The binder covers a patch of strands and adjoining loops on an acetyltransferase, a surface that offers both backbone hydrogen-bonding groups and nonpolar side chains.

Target sequence: MLQFAPILSIQPTLLAPNVKIFTAAHPLNAEERLNGGESGQPVTIGDNCWIGGGAIINPNVTLGNNVVVASGVVVTKSFGDNVLISGCPTRVIKELK

Starting minibinder, 63 residues: SRLTFAPAPGEQITIPTARRLAPRLEFTVIDARRRELPTRIVRRRDHAEVTIGGRTRRYPLED

Predicted structure:
Amino acid sequence: MLQFAPILSIQPTLLAPNVKIFTAAHPLNAEERLNGGESGQPVTIGDNCWIGGGAIINPNVTLGNNVVVASGVVVTKSFGDNVLISGCPTRVIKELK
Amino acid sequence: SRLTFAPAPGEQITIPTARRLAPRLEFTVIDARRRELPTRIVRRRDHAEVTIGGRTRRYPLED
Repeated sequence: MLQFAPILSIQPTLLAPNVKIFTAAHPLNAEERLNGGESGQPVTIGDNCWIGGGAIINPNVTLGNNVVVASGVVVTKSFGDNVLISGCPTRVIKELK
Repeated sequence: SRLTFAPAPGEQITIPTARRLAPRLEFTVIDARRRELPTRIVRRRDHAEVTIGGRTRRYPLED
């Protein structure tokens, strides 16, 4: 009989298939857009996240730790730790622990 | 342990790396020029490999 010490399992951040991350945005103002007002916008995803399949992460989004993004969701703003997010527009559906 | 890399100049993505598992992370980056950049991150035992649009770079792991 094999005995193992408990493996401390730290869940990595997982991205399911077809996740897209946009790192730049055009301005909402049409005149600025015509003048090439596009800029890089950072994206940060924390520890122990699960990004559902087909999700899109918009520019300038920071996700904290232990965030679950429902499949097919477009993440339009930043969210803190320990939440399940979904909906259009994206919102917290449930607090996680 | 974090991995920060730039898909294009002036653009930045920060993600964690797995501490004891070497996950393969695959996603598509849409950069400022609207290029679709297939991106793969593979953790090896002593480094991470980040492939963006066919170019691979190595990053040290911090534990």

All structures here, and all verdicts on whether an edit helps or hurts, are computed rather than measured. Each variant is built on the baseline, the best design so far, and compared with it; edits carry forward only where stated. Target residues are always labelled as such, and all others belong to the binder.

## Variant 1

What does I13Q/T28E/I30F do? Loop residue I13 rests against target I21 and T23. In strand 2, T28 and I30 form backbone hydrogen bonds along target V19, I21 and T23, and I30 also contacts target F22.

The variant ranks far lower, and no reliable bound structure emerges. Lost nonpolar packing or disturbed strand pairing could be responsible, but the three edits cannot be separated.

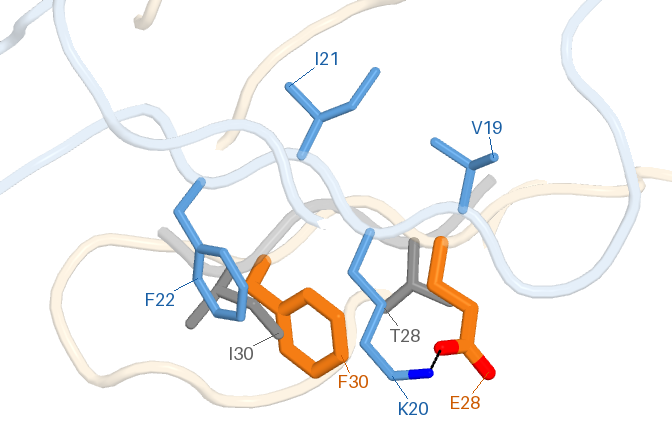
I30F and T28E beside target V19, K20, I21 and F22, with old side chains gray, new ones orange and target residues blue. In every panel, a dashed line is a polar contact in that particular model; the discussion ignores those that don't recur across predictions.

## Variant 2

How does E11T/I15L/F27L fare? In a loop, E11 hydrogen-bonds to target T23 and I15 grazes target I45. F27, in strand 2, lies against target L15, V19 and I21.

These edits are predicted to diminish binding greatly, leaving the binder's placement uncertain. Threonine may not reach as far as glutamate, and leucine may cover less surface than phenylalanine.

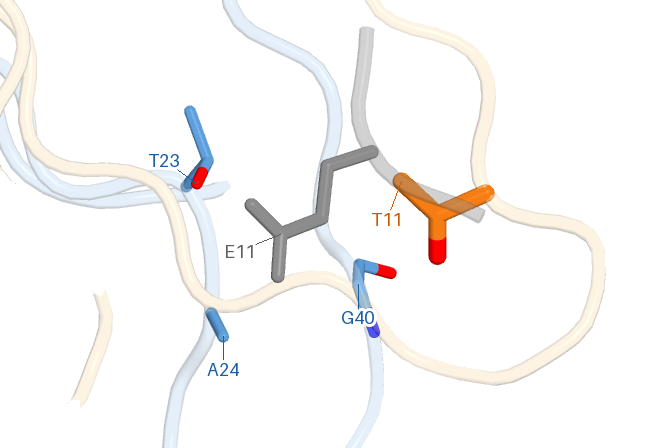
E11T near target T23, A24 and G40, with the variant overlaid on the baseline pose.

## Variant 3

What happens with F27S alone, which replaces the ring lying on target L15, V19 and I21?

It ranks much lower, with no convincing complex. This time the loss traces to one position: small, polar serine probably cannot cover those three hydrophobic side chains.

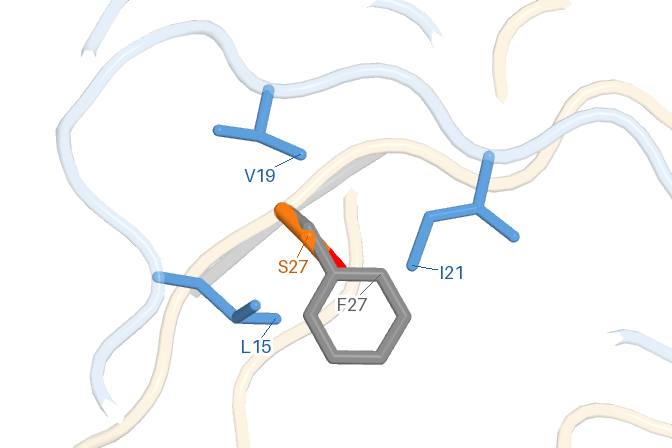
F27S beside target L15, V19 and I21.

## Variant 4

What comes of the loop edits I13Q/P23M? I13 contacts target I21 and T23, while P23 has no consistent partner on the target.

Predicted binding diminishes sharply, and the binder finds no dependable position. A polar amide may suit target I21 poorly, although removing proline could also loosen its loop.

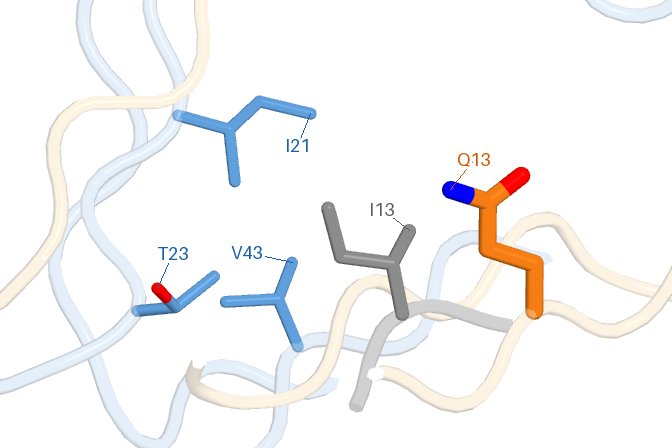
I13Q near target I21, T23 and V43, with the variant overlaid on the baseline pose.

## Variant 5

Does V29I matter? This strand 2 valine only brushes target I21 and T23.

The edit is predicted to boost binding, and it joins the baseline. I29 touches the same residues just as lightly, so the contacts do not explain the gain. Perhaps the extra carbon improves local packing while keeping the beta-branched shape that suits a strand.

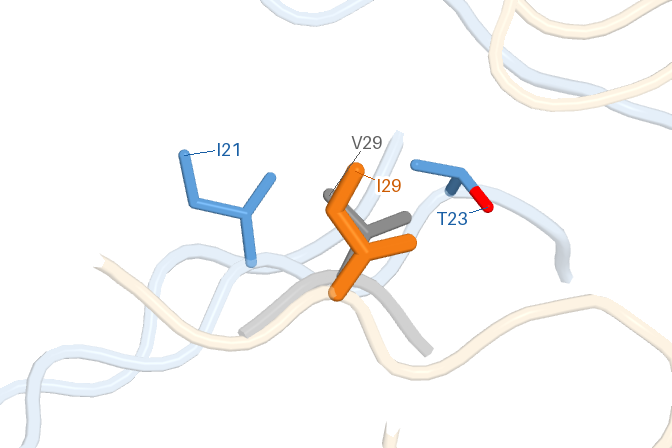
V29I beside target I21 and T23.

## Variant 6

Where does S1Y/I13Q rank? S1, at the chain's start, makes no lasting target contact, whereas I13 sits against target I21 and T23.

It ranks far lower and yields no trustworthy pose. All three variants containing I13Q share this result, which casts suspicion on glutamine there, though none tests it alone.

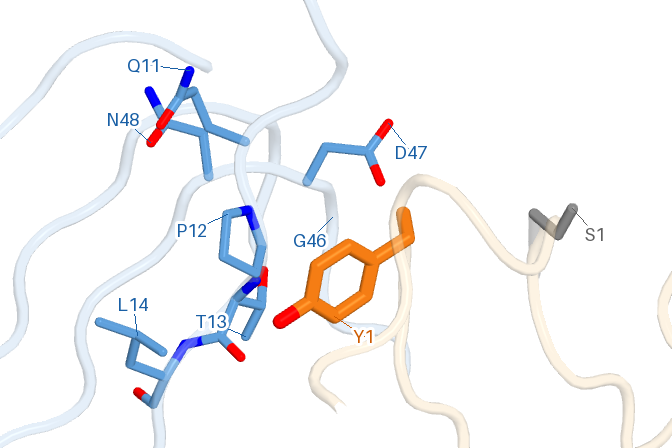
S1Y near target T13, G46 and D47, with the variant overlaid on the baseline pose.

## Variant 7

What is the effect of Q12A? Loop residue Q12 forms a backbone hydrogen bond with target V43.

Predicted binding is essentially unchanged, and the baseline keeps Q12. Alanine preserves the bond, suggesting that the glutamine side chain contributes little. Elsewhere, R2 gains a salt bridge to target D47 and G10 a backbone bond to target Q41, without evident net benefit.

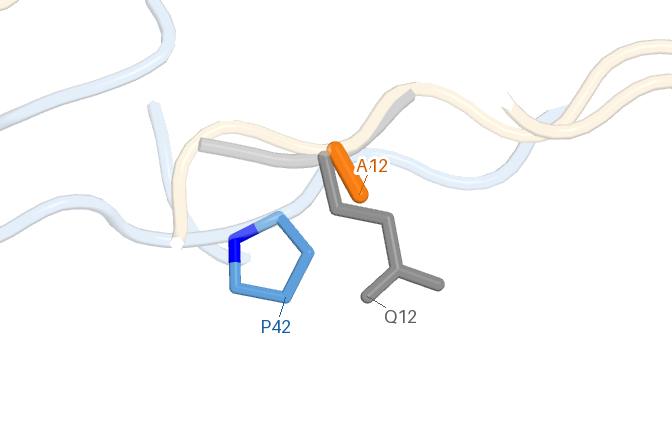
Q12A beside target P42.

## Variant 8

What about Q12I/I29H? Q12 bonds to target V43 through its backbone, and I29 lightly touches target I21 and T23.

The pair ranks much lower, with no clear binding arrangement. Polar histidine may fit badly where valine and isoleucine serve, or a branched residue at position 12 may strain the loop.

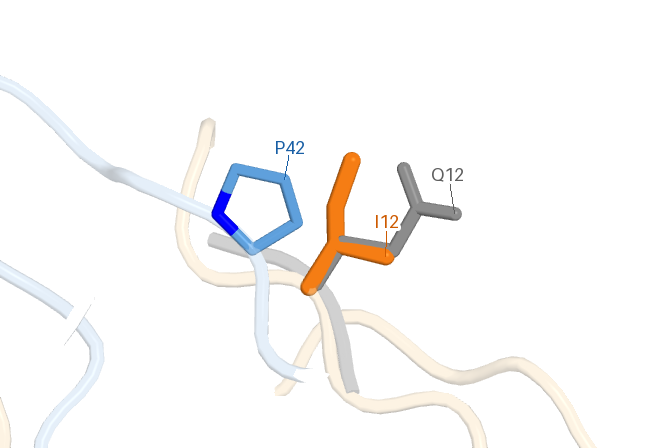
Q12I beside target P42.

## Variant 9

How does strand 2 respond to F27V/I29L/I30F? F27 covers target L15, V19 and I21, and I29 skims target I21 and T23. I30 pairs with the target backbone and leans on target F22.

The combination is predicted to diminish binding severely, and no credible pose remains. Losing the F27 ring is a plausible cause, given F27S, but the other edits may contribute.

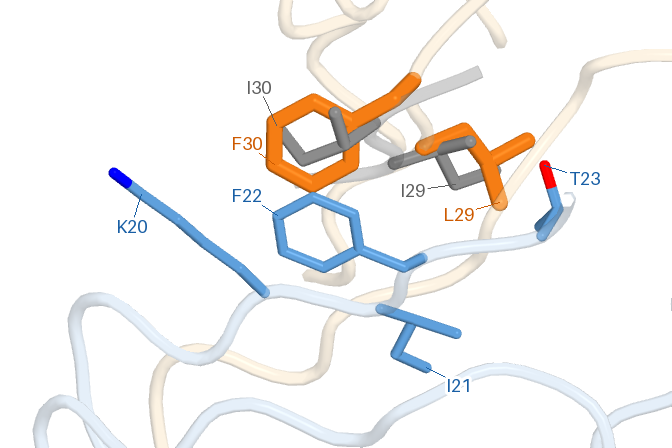
I30F and I29L near target K20, I21, F22 and T23, with the variant overlaid on the baseline pose.

## Variant 10

What follows from D31Y/R34I? D31, in strand 2, just reaches target T23, while R34, in strand 3, has no regular target contact.

This variant ranks far lower and cannot be placed with confidence. Such sparse contacts do not explain the drop; replacing two charged residues with largely nonpolar ones might disturb the binder's own fold.

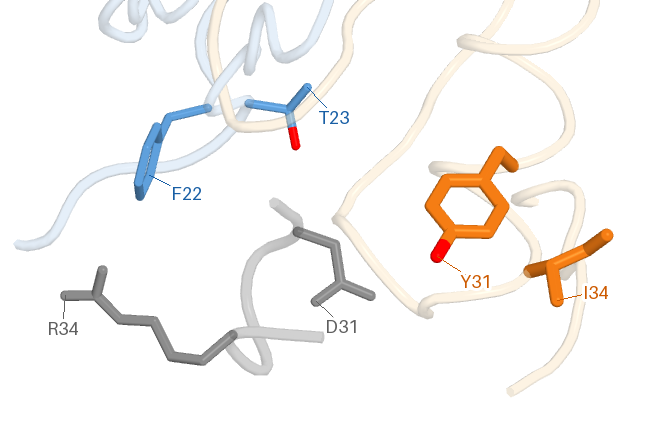
D31Y and R34I with target F22 and T23, the variant overlaid on the baseline pose.

## Variant 11

How does T17N/L25M compare? Loop residue T17 has no stable target contact, and L25, in strand 2, rests on target L15.

It ranks higher, and both edits enter the baseline. M25 contacts target L14 as well as target L15, and N17 grazes target D47. R20 now meets target D47 and A22 meets target L14, while P16 trades target T13, G46 and D47 for target T44. Methionine's longer, flexible chain may suit the two leucines, though neither edit is isolated.

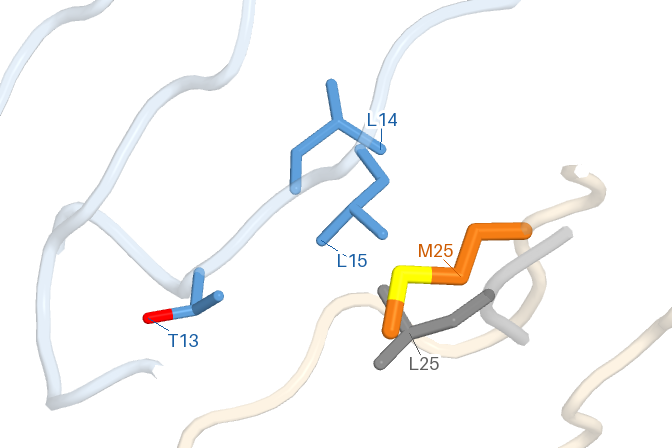
L25M beside target T13, L14 and L15.

## Variant 12

Does A6P/A18S make a difference? Neither loop alanine consistently touches the target.

Predicted binding diminishes greatly. The new residues make no regular contact either, but R2 gains a hydrogen bond to the backbone of target I45, P7 meets target T23, and P16 moves from target T44 to target T13. These changes offer no clear explanation; altered loop shape is one possibility.

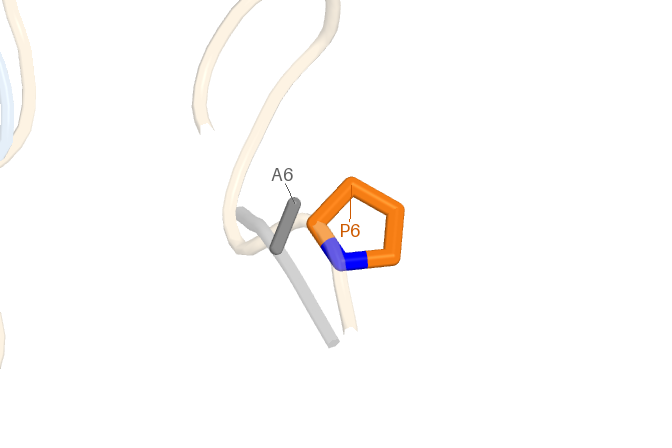
A6P, with no target residue close enough to be drawn.

## Variant 13

What does M25W/F27M bring? M25 lies on target L14 and L15, and F27 on target L15, V19 and I21.

The result ranks much lower. W25 contacts target T13 and L15 and bonds to the backbone of target T13, but leaves target L14. M27 retains target L15 and I21 but misses target V19. G10 gains a backbone bond to target Q41, while L21 and A22 lose their hold on target T13, and A22 on target L14. Tryptophan may crowd that binder loop aside, and methionine may incompletely replace the ring.

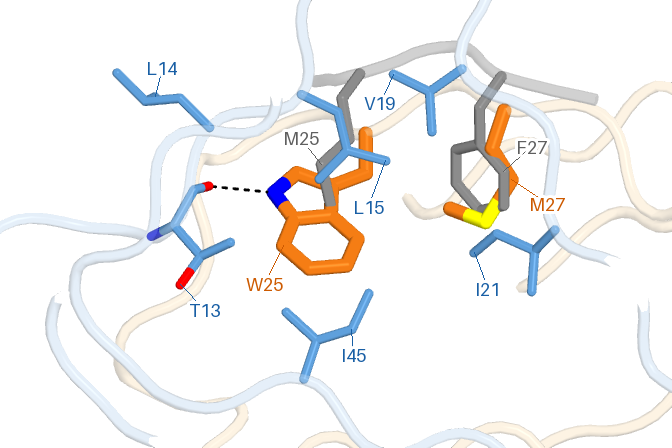
M25W and F27M among target T13, L14, L15, V19, I21 and I45.

## Variant 14

How does A6P/Q12P/E26D turn out? A6 has no persistent target contact, Q12 bonds to the backbone of target V43, and E26, in strand 2, brushes target L15 and A16.

Together they are predicted to boost binding, and all three join the baseline. The binder shifts: P6 grazes target T23 and P42, and D26 skims target A16, P17 and N18. P12, which lacks a backbone NH, loses the bond to target V43; E11 leaves target T23, and I13 leaves target I21. In exchange, R2 and L3 bond to the backbone of target L63 and I45, respectively, and T4 contacts target P42.

The gain may come from strand 1 taking over from the loop. A6P also appears in variant 12, so it guarantees neither gain nor loss.

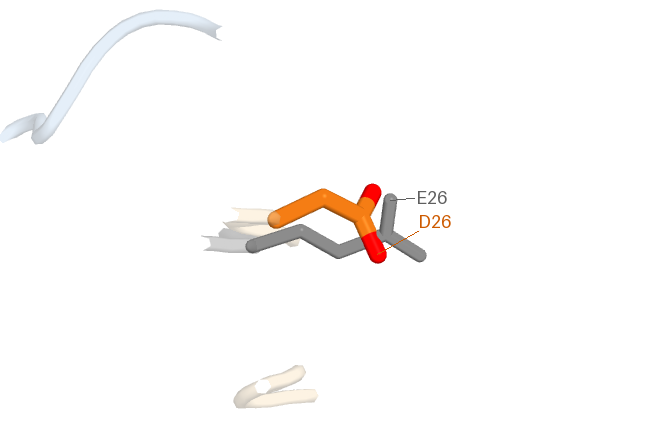
E26D, with no target residue close enough to be drawn.

## Variant 15

What happens when F27W enlarges the ring that covers target L15, V19 and I21?

The variant ranks far lower, without a reliable pose. Being aromatic is apparently not enough: tryptophan may be too bulky or differently shaped for a site that phenylalanine fits.

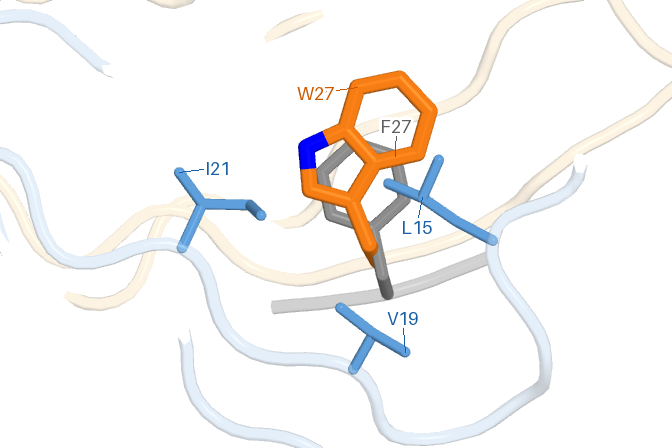
F27W beside target L15, V19 and I21.

## Variant 16

What does F5Y do? In strand 1, F5 nestles against target I21 and V43 and forms a backbone bond with the latter.

The edit is predicted to diminish binding greatly. The binder moves, leaving Y5 only glancing contact with target T23 and G40. R2, T4 and P7 lose their contacts with target L63, P42 and Q41, respectively. The added hydroxyl probably lacks room or a polar partner in this nonpolar site.

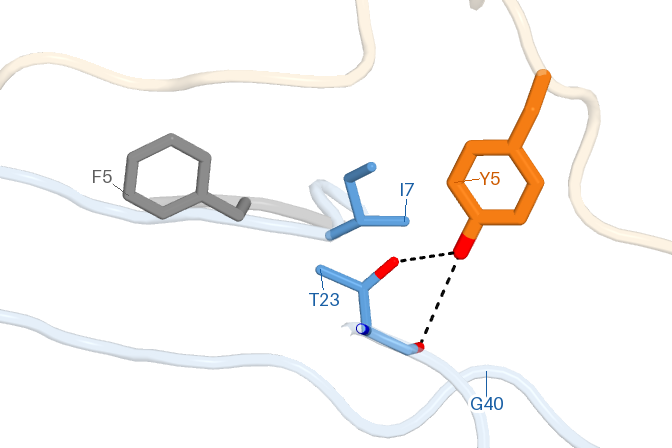
F5Y near target I7, T23 and G40, with the old binder overlaid on the new pose.

## What the predictions favor

The best design is variant 14, carrying A6P/Q12P/T17N/L25M/E26D/V29I. It ranks far higher than the start, and its interface is predicted with confidence.

Final sequence: SRLTFPPAPGEPITIPNARRLAPRMDFTIIDARRRELPTRIVRRRDHAEVTIGGRTRRYPLED

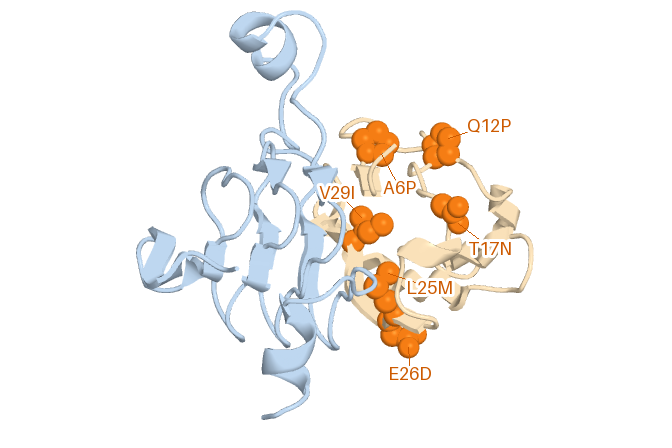
The final complex, with the target pale blue, the binder pale orange and side chains that differ from the start as orange spheres.

The predictions favor a binder that pairs backbone to backbone along two stretches: L3 and F5 with target I45 and V43, and T28 and I30 with target V19, I21 and T23. R20 and A22 fasten a loop to target T13, and R20 adds a salt bridge to target D47.

Nonpolar packing completes the modelled interface. Phenylalanine is preferred at position 5, against target I21 and V43, and at position 27, against target L15, V19 and I21. Isoleucine is favored over valine at position 29. With less direct evidence, flexible M25 suits target L14 and L15, and I30 suits target F22.

The clearest edits to avoid are F5Y, F27S and F27W, each predicted to be very costly alone. I13Q, A18S, M25W, I29H, I30F and D31Y/R34I also warrant caution, though their evidence comes only from combinations. Above all, the predictions favor closely fitted hydrophobic side chains on well-paired strands.